# Mutating a minibinder against a RelE/ParE family toxin

The target is a type II toxin-antitoxin system RelE/ParE family toxin.

Target sequence: MDDSVKVLTSPWYMLELRALPRDHQDQIQRKLIAFAAKGWSAAMADQTVKHLQDGIYELRVLAHGPAFRLLFFVVPGRRPRLIVVTTCAAKSLTLKRRLLDAEIRRAKGRRTAWMENDKKDEEGTDER

Starting binder sequence: MSLEEAFKEFEKLIEKKDYKKALIILNTDFPEQMKKFSDPEDKEIFIEAMKFFKRFLEKKLKQ

All structures and outcomes described here are predicted by a model, and none has been measured.

## R to G at position 55, F to T at position 56

Both mutations lie in binder helix 3, where R55 forms a salt bridge with target D121 and F56 rests against target A113. Predicted affinity falls, so the starting design remains the parent sequence. The mutant cannot be placed confidently on the target. Lost contacts and glycine's poor helix propensity may both contribute.

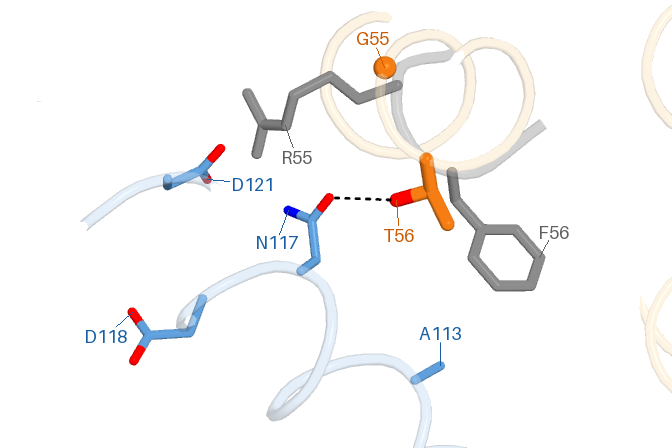
R to G at position 55 and F to T at position 56, with old side chains gray, new ones orange, and target A113, N117 and D121 blue. Throughout, dashed lines are the polar contacts of just the one model drawn; some don't hold up in repeat predictions, and the text doesn't count them.

## F to I at position 52, R to F at position 55

In helix 3, binder F52 sits among target P11, W12, W114 and N117, while R55 pairs with target D121. Replacing both lowers predicted affinity, and the parent sequence stands. No reliable pose emerges. Isoleucine's branching near the backbone may fit poorly, and phenylalanine cannot form the salt bridge.

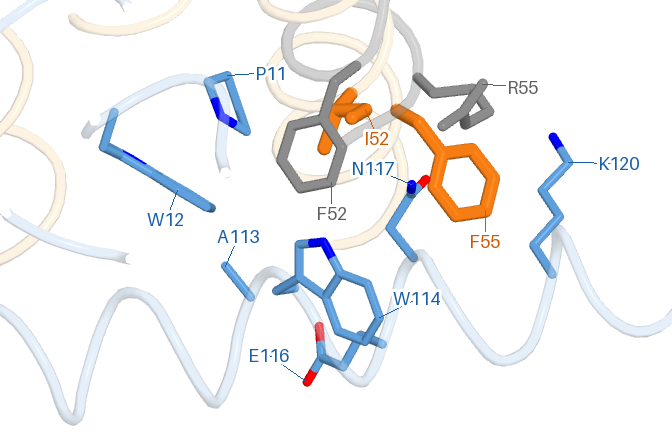
F to I at position 52 and R to F at position 55, beside target P11, W12, W114 and N117.

## I to Q at position 45, F to I at position 53

Along the same helix, binder I45 touches target M14, and binder F53 covers target P11, W12 and L15. The mutant loses predicted affinity and is set aside. Its placement is uncertain, but both mutations remove nonpolar surface that probably suits this hydrophobic patch.

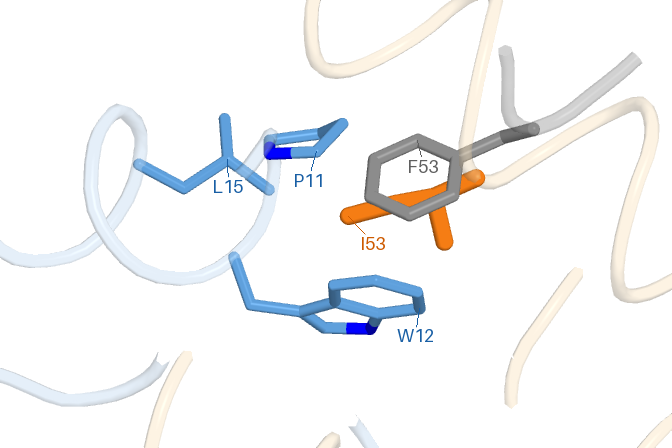
F to I at position 53, with target P11, W12 and L15.

## E to L at position 4, F to Y at position 30

Binder E4, in helix 1, has no lasting contact, and F30, in helix 2, only grazes target L15. Predicted affinity rises, and both mutations enter the parent sequence.

L4 now lies against target E16 and A19, while Y30 has no stable partner. Binder L3 gains target L15 as F46 loses it, and binder D39 and E41 engage target R18. Exchanging an acid near target E16 for a nonpolar group plausibly helps, though the mutations are not tested separately.

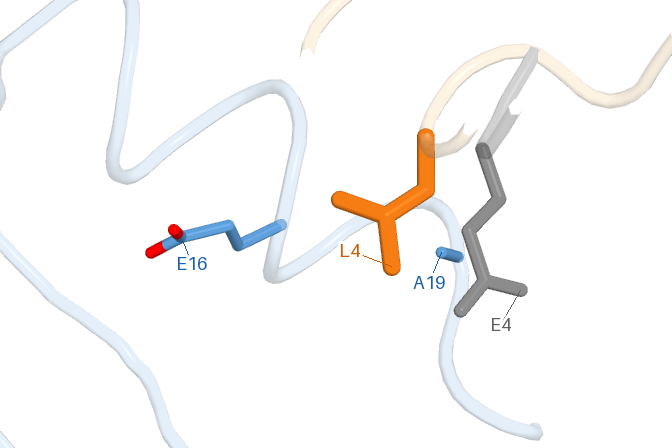
E to L at position 4, with target E16 and A19.

## E to D at position 41, F to L at position 53

In helix 3, binder E41 leans on target R18 and pairs with its charge, while F53 meets target P11 and W12. With these smaller replacements predicted affinity drops, and neither is kept. The model finds no dependable arrangement. Aspartate may lack the reach, or leucine may substitute poorly for a flat ring.

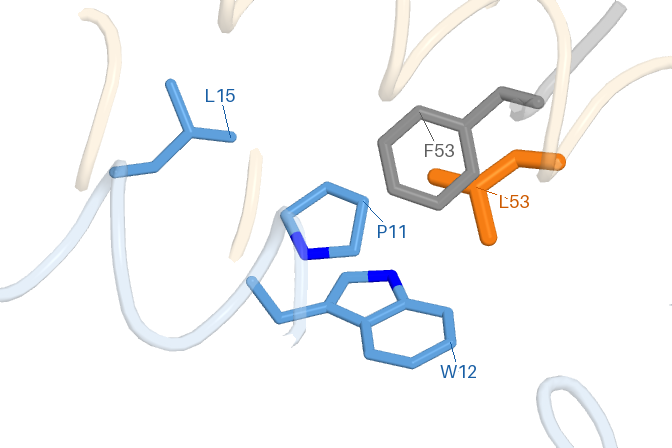
F to L at position 53, near target P11, W12 and L15.

## F to I at position 53, R to S at position 55

Binder F53 contacts target P11 and W12. Binder R55 lies along target N117, hydrogen bonds to the target backbone at N117 and K119, and pairs with target D121. Predicted affinity falls, leaving the parent sequence in place.

I53 retains only target W12, and S55 scarcely reaches target N117. Binder F56 and K59 also lose hydrogen bonds. New packing earlier in helix 3 apparently fails to offset this loosening of its far end.

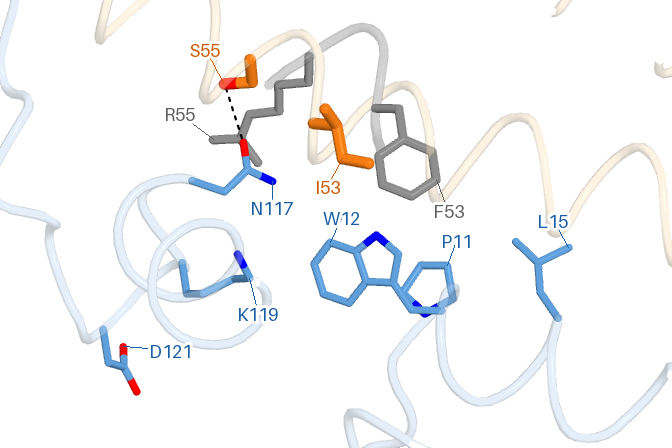
F to I at position 53 and R to S at position 55, with target P11, W12, N117 and D121.

## L to F at position 3, F to S at position 7

Binder L3 and F7 both touch target L15 from helix 1. Predicted affinity is essentially unchanged, and the mutant is not adopted. F3 keeps that contact, S7 makes no steady one, and binder L4 loses its packing. Gains between binder D39 and target R22, and binder A49 and target P11, may compensate.

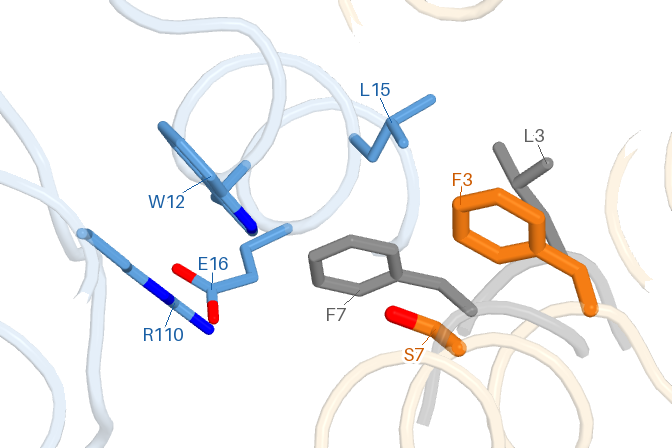
L to F at position 3 and F to S at position 7, with target W12, L15 and E16.

## F to R at position 52

Binder F52 nestles among target P11, W12, W114 and N117, with a backbone hydrogen bond to the last. This single mutation sends predicted affinity sharply down and is discarded. There is no trustworthy pose to inspect, but the likely cost is stripping water from a charged group to fit it into a largely nonpolar pocket.

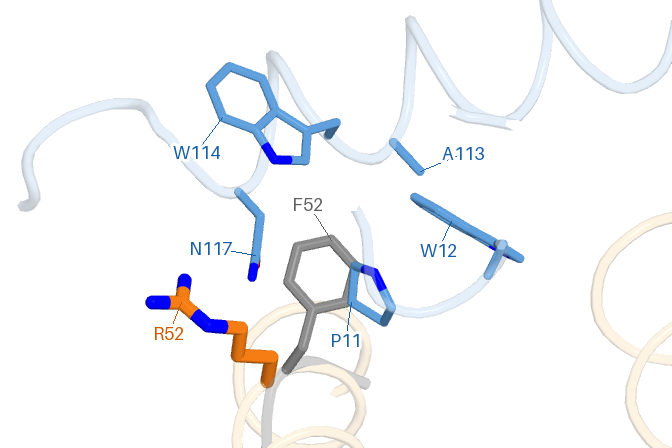
F to R at position 52, overlaid on the parent pose, with target P11, W12, W114 and N117.

## E to D at position 11, R to M at position 55

Binder E11, in helix 1, forms salt bridges with target R106 and R110. Binder R55 engages target N117, K119 and D121. Predicted affinity holds about level, and the parent sequence is retained.

D11 keeps the bridge to target R110, and M55 still lies against target N117. This suggests that a long, flexible side chain matters more than charge at position 55.

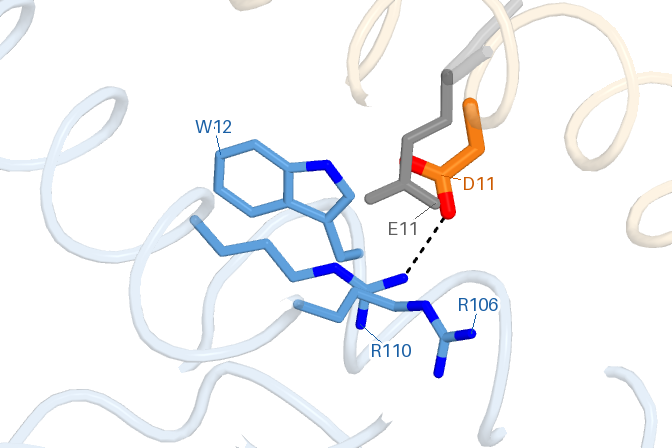
E to D at position 11, with target W12, R106 and R110.

## L to M at position 3, K to R at position 59

Binder L3 contacts target L15, and K59, late in helix 3, hydrogen bonds to the backbone of target K119. Little happens to predicted affinity, so neither mutation is carried forward. M3 only brushes target L15, while R59 bonds to the target backbone at E116 and K119. The loss and gain may cancel, or both may be unimportant.

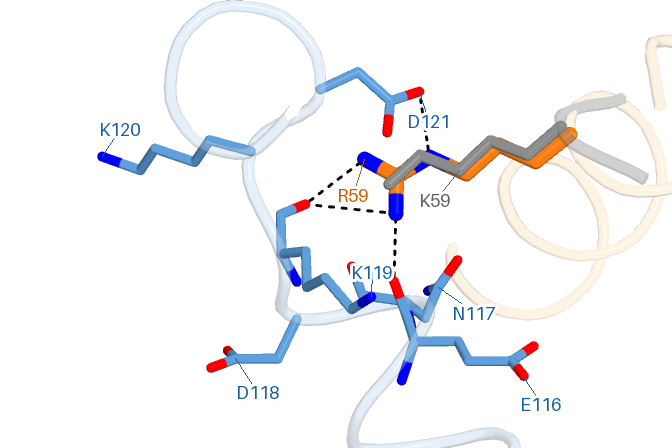
K to R at position 59, beside target E116 through D121.

## D to V at position 42

Binder D42, early in helix 3, forms a salt bridge with target R18. The mutation raises predicted affinity, and V42 joins the parent sequence.

Valine makes only glancing contact with target L15, which hardly explains the gain. Elsewhere, binder E15 pairs with target R105 and binder K8 meets target R106, while binder L3, L4 and D39 lose contacts. Removing the acid may let the binder settle differently.

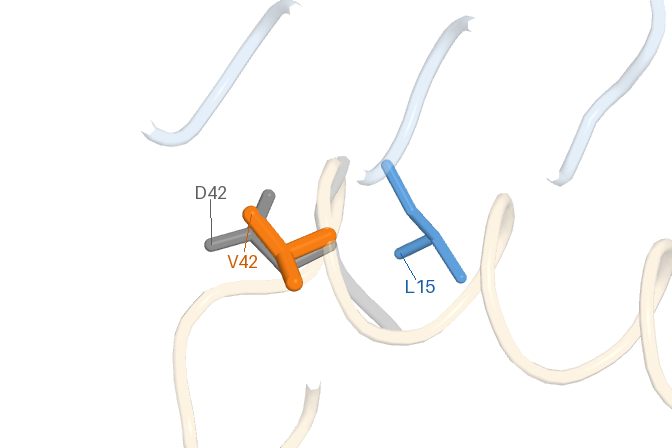
D to V at position 42, with the earlier binder overlaid on the new pose near target L15.

## R to N at position 55

In the current parent sequence, binder R55 simply rests along target N117. Predicted affinity falls steeply, and arginine stays. The mutant has no well-defined pose. Asparagine is short and polar and favors helices less than arginine or methionine, so it may weaken both the packing and the helix.

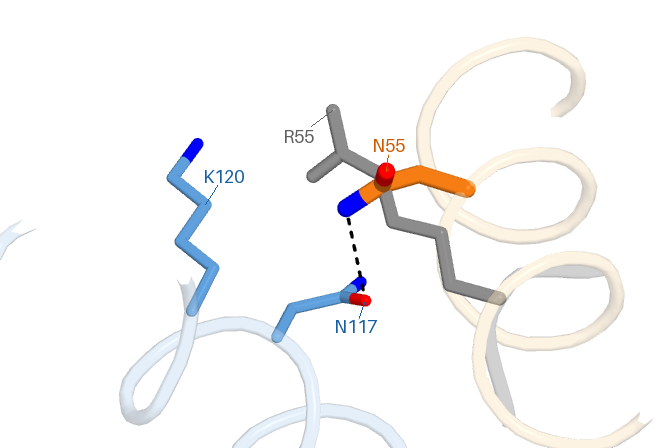
R to N at position 55, with target N117 and K120.

## E to K at position 48, F to D at position 53

In helix 3, binder E48 touches target P11, and F53 contacts target W12 and A113. A large fall in predicted affinity rules the mutant out. It cannot be positioned reliably. An acid facing tryptophan in place of a hydrophobic ring is a likely cause, although the charge reversal at position 48 may contribute.

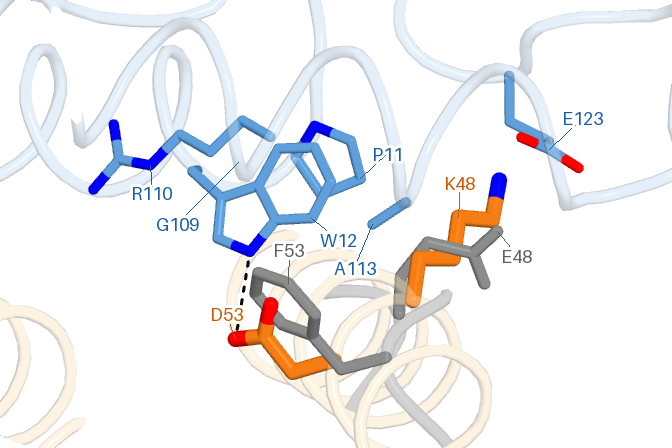
E to K at position 48 and F to D at position 53, with target P11, W12 and A113.

## F to M at position 7, K to Y at position 8

In helix 1, binder F7 touches target W12, and K8 lies against the similarly charged target R106. Predicted affinity climbs substantially, and this mutant becomes the parent sequence.

M7 spreads across target W12, L15 and E16, while Y8 keeps the contact with target R106. Binder V42 and I45 also reach target R18. Methionine's flexibility and relief of charge repulsion are both plausible reasons, and their shares cannot be separated.

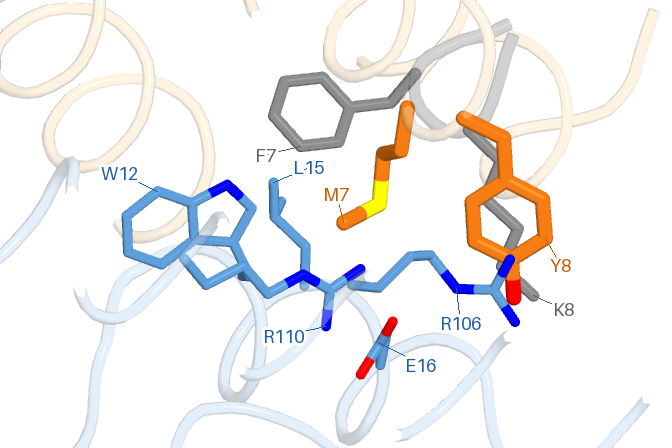
F to M at position 7 and K to Y at position 8, with target W12, L15, E16 and R106.

## L to S at position 3, Y to M at position 30, F to L at position 52

Binder L3 touches target L15, which Y30 merely skims, and F52 occupies the pocket of target P11, W12, W114 and N117. Predicted affinity goes up, and all three mutations are kept.

S3 and M30 make no persistent contact, while L52 preserves the pocket contacts and backbone hydrogen bond. Binder L4 gains target L15 and E16, and Y8 hydrogen bonds to target E16. A shift of helix 1 may help, but no single mutation can be credited.

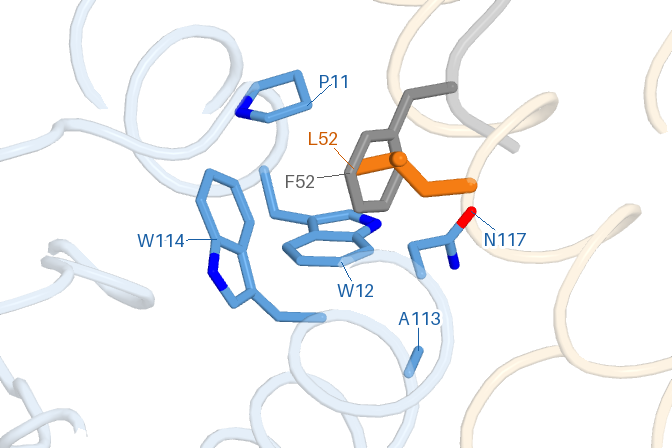
F to L at position 52, among target P11, W12, W114 and N117.

## E to D at position 11, F to Y at positions 46 and 56

Binder E11 touches target R106 and pairs with target R110. In helix 3, F46 meets target L15, and F56 covers target T112, A113 and E116. The combination reduces predicted affinity and is dropped.

All three replacements keep their partners, and D11 adds a salt bridge to target R106, though binder M7 loses target L15. The contacts leave the fall largely unexplained, but partly burying new hydroxyl groups could be costly.

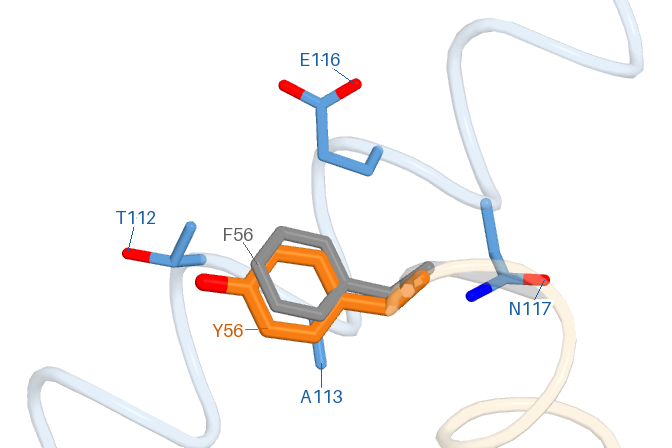
F to Y at position 56, with target T112, A113 and E116.

## K to I at position 59

Binder K59 donates a hydrogen bond to the backbone of target E116. Predicted affinity barely moves, and lysine is retained. I59 and binder R55 now touch target K120, while binder L52 loses target W114. The hydrogen bond appears replaceable by packing.

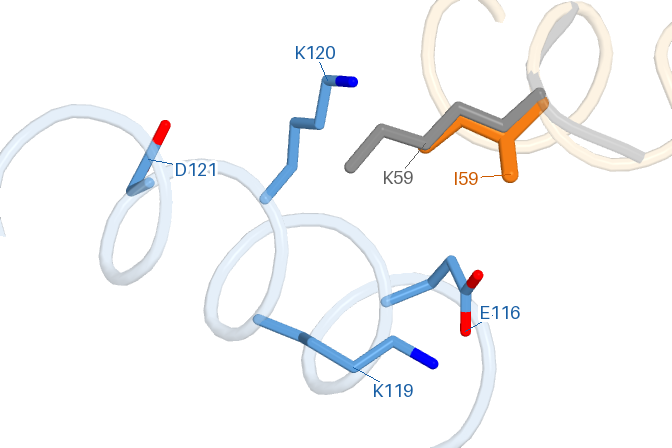
K to I at position 59, with target E116, K119 and K120.

## E to Q at position 48, F to S at position 56

Binder E48 rests on target P11, and F56 on target T112, A113 and E116. The mutant roughly matches the parent sequence in predicted affinity and does not replace it.

Q48 keeps its contact. S56 touches target A113 and hydrogen bonds to target E116, which also pairs with binder K60. These polar interactions may make up for the missing ring.

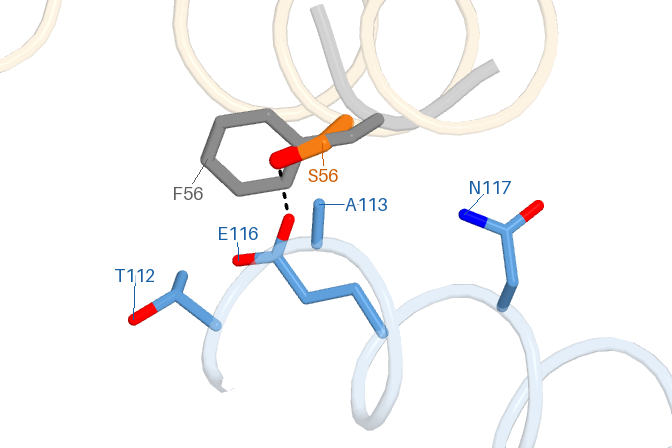
F to S at position 56, with target T112, A113 and E116.

## The final design and what the target favors

The best design is the mutant that introduces S3, M30 and L52, and it also carries L4, M7, Y8 and V42. Its predicted affinity is far above that of the start, and its interface is modelled confidently.

Final binder sequence: MSSLEAMYEFEKLIEKKDYKKALIILNTDMPEQMKKFSDPEVKEIFIEAMKLFKRFLEKKLKQ

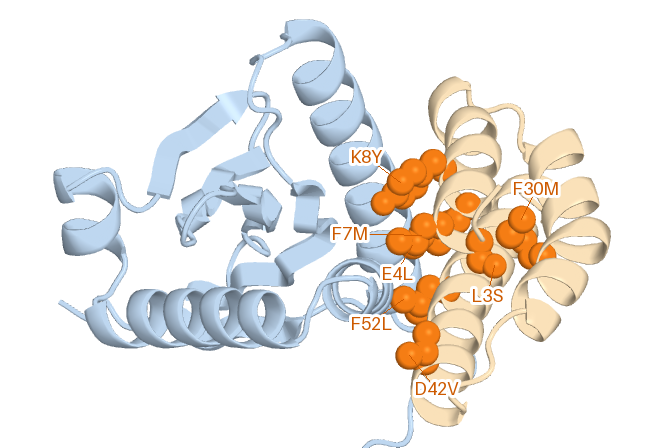
The final complex, with the target pale blue, the binder pale orange, and side chains that differ from the start as orange spheres.

The predictions favor a nonpolar face on binder helix 3, with I45, F46, A49, L52 and F53 covering target P11, W12, M14, L15, A113 and W114. Position 52 accepts leucine or phenylalanine. Position 53 seems to prefer phenylalanine, although it is never mutated alone. Position 55 favors a long, flexible side chain against target N117, while position 59 is more permissive and position 56 can take serine in at least one setting.

On helix 1, the favored arrangement places nonpolar L4 and M7 over target L15, uncharged Y8 between target E16 and R106, and acidic E11 and E15 opposite target R110 and R105. Near target R18, binder D39 and E41 supply salt bridges, yet valine is preferred to aspartate at position 42.

The predictions argue against charge at positions 52 and 53, short side chains at position 55 and, more tentatively, tyrosines at positions 46 and 56 together.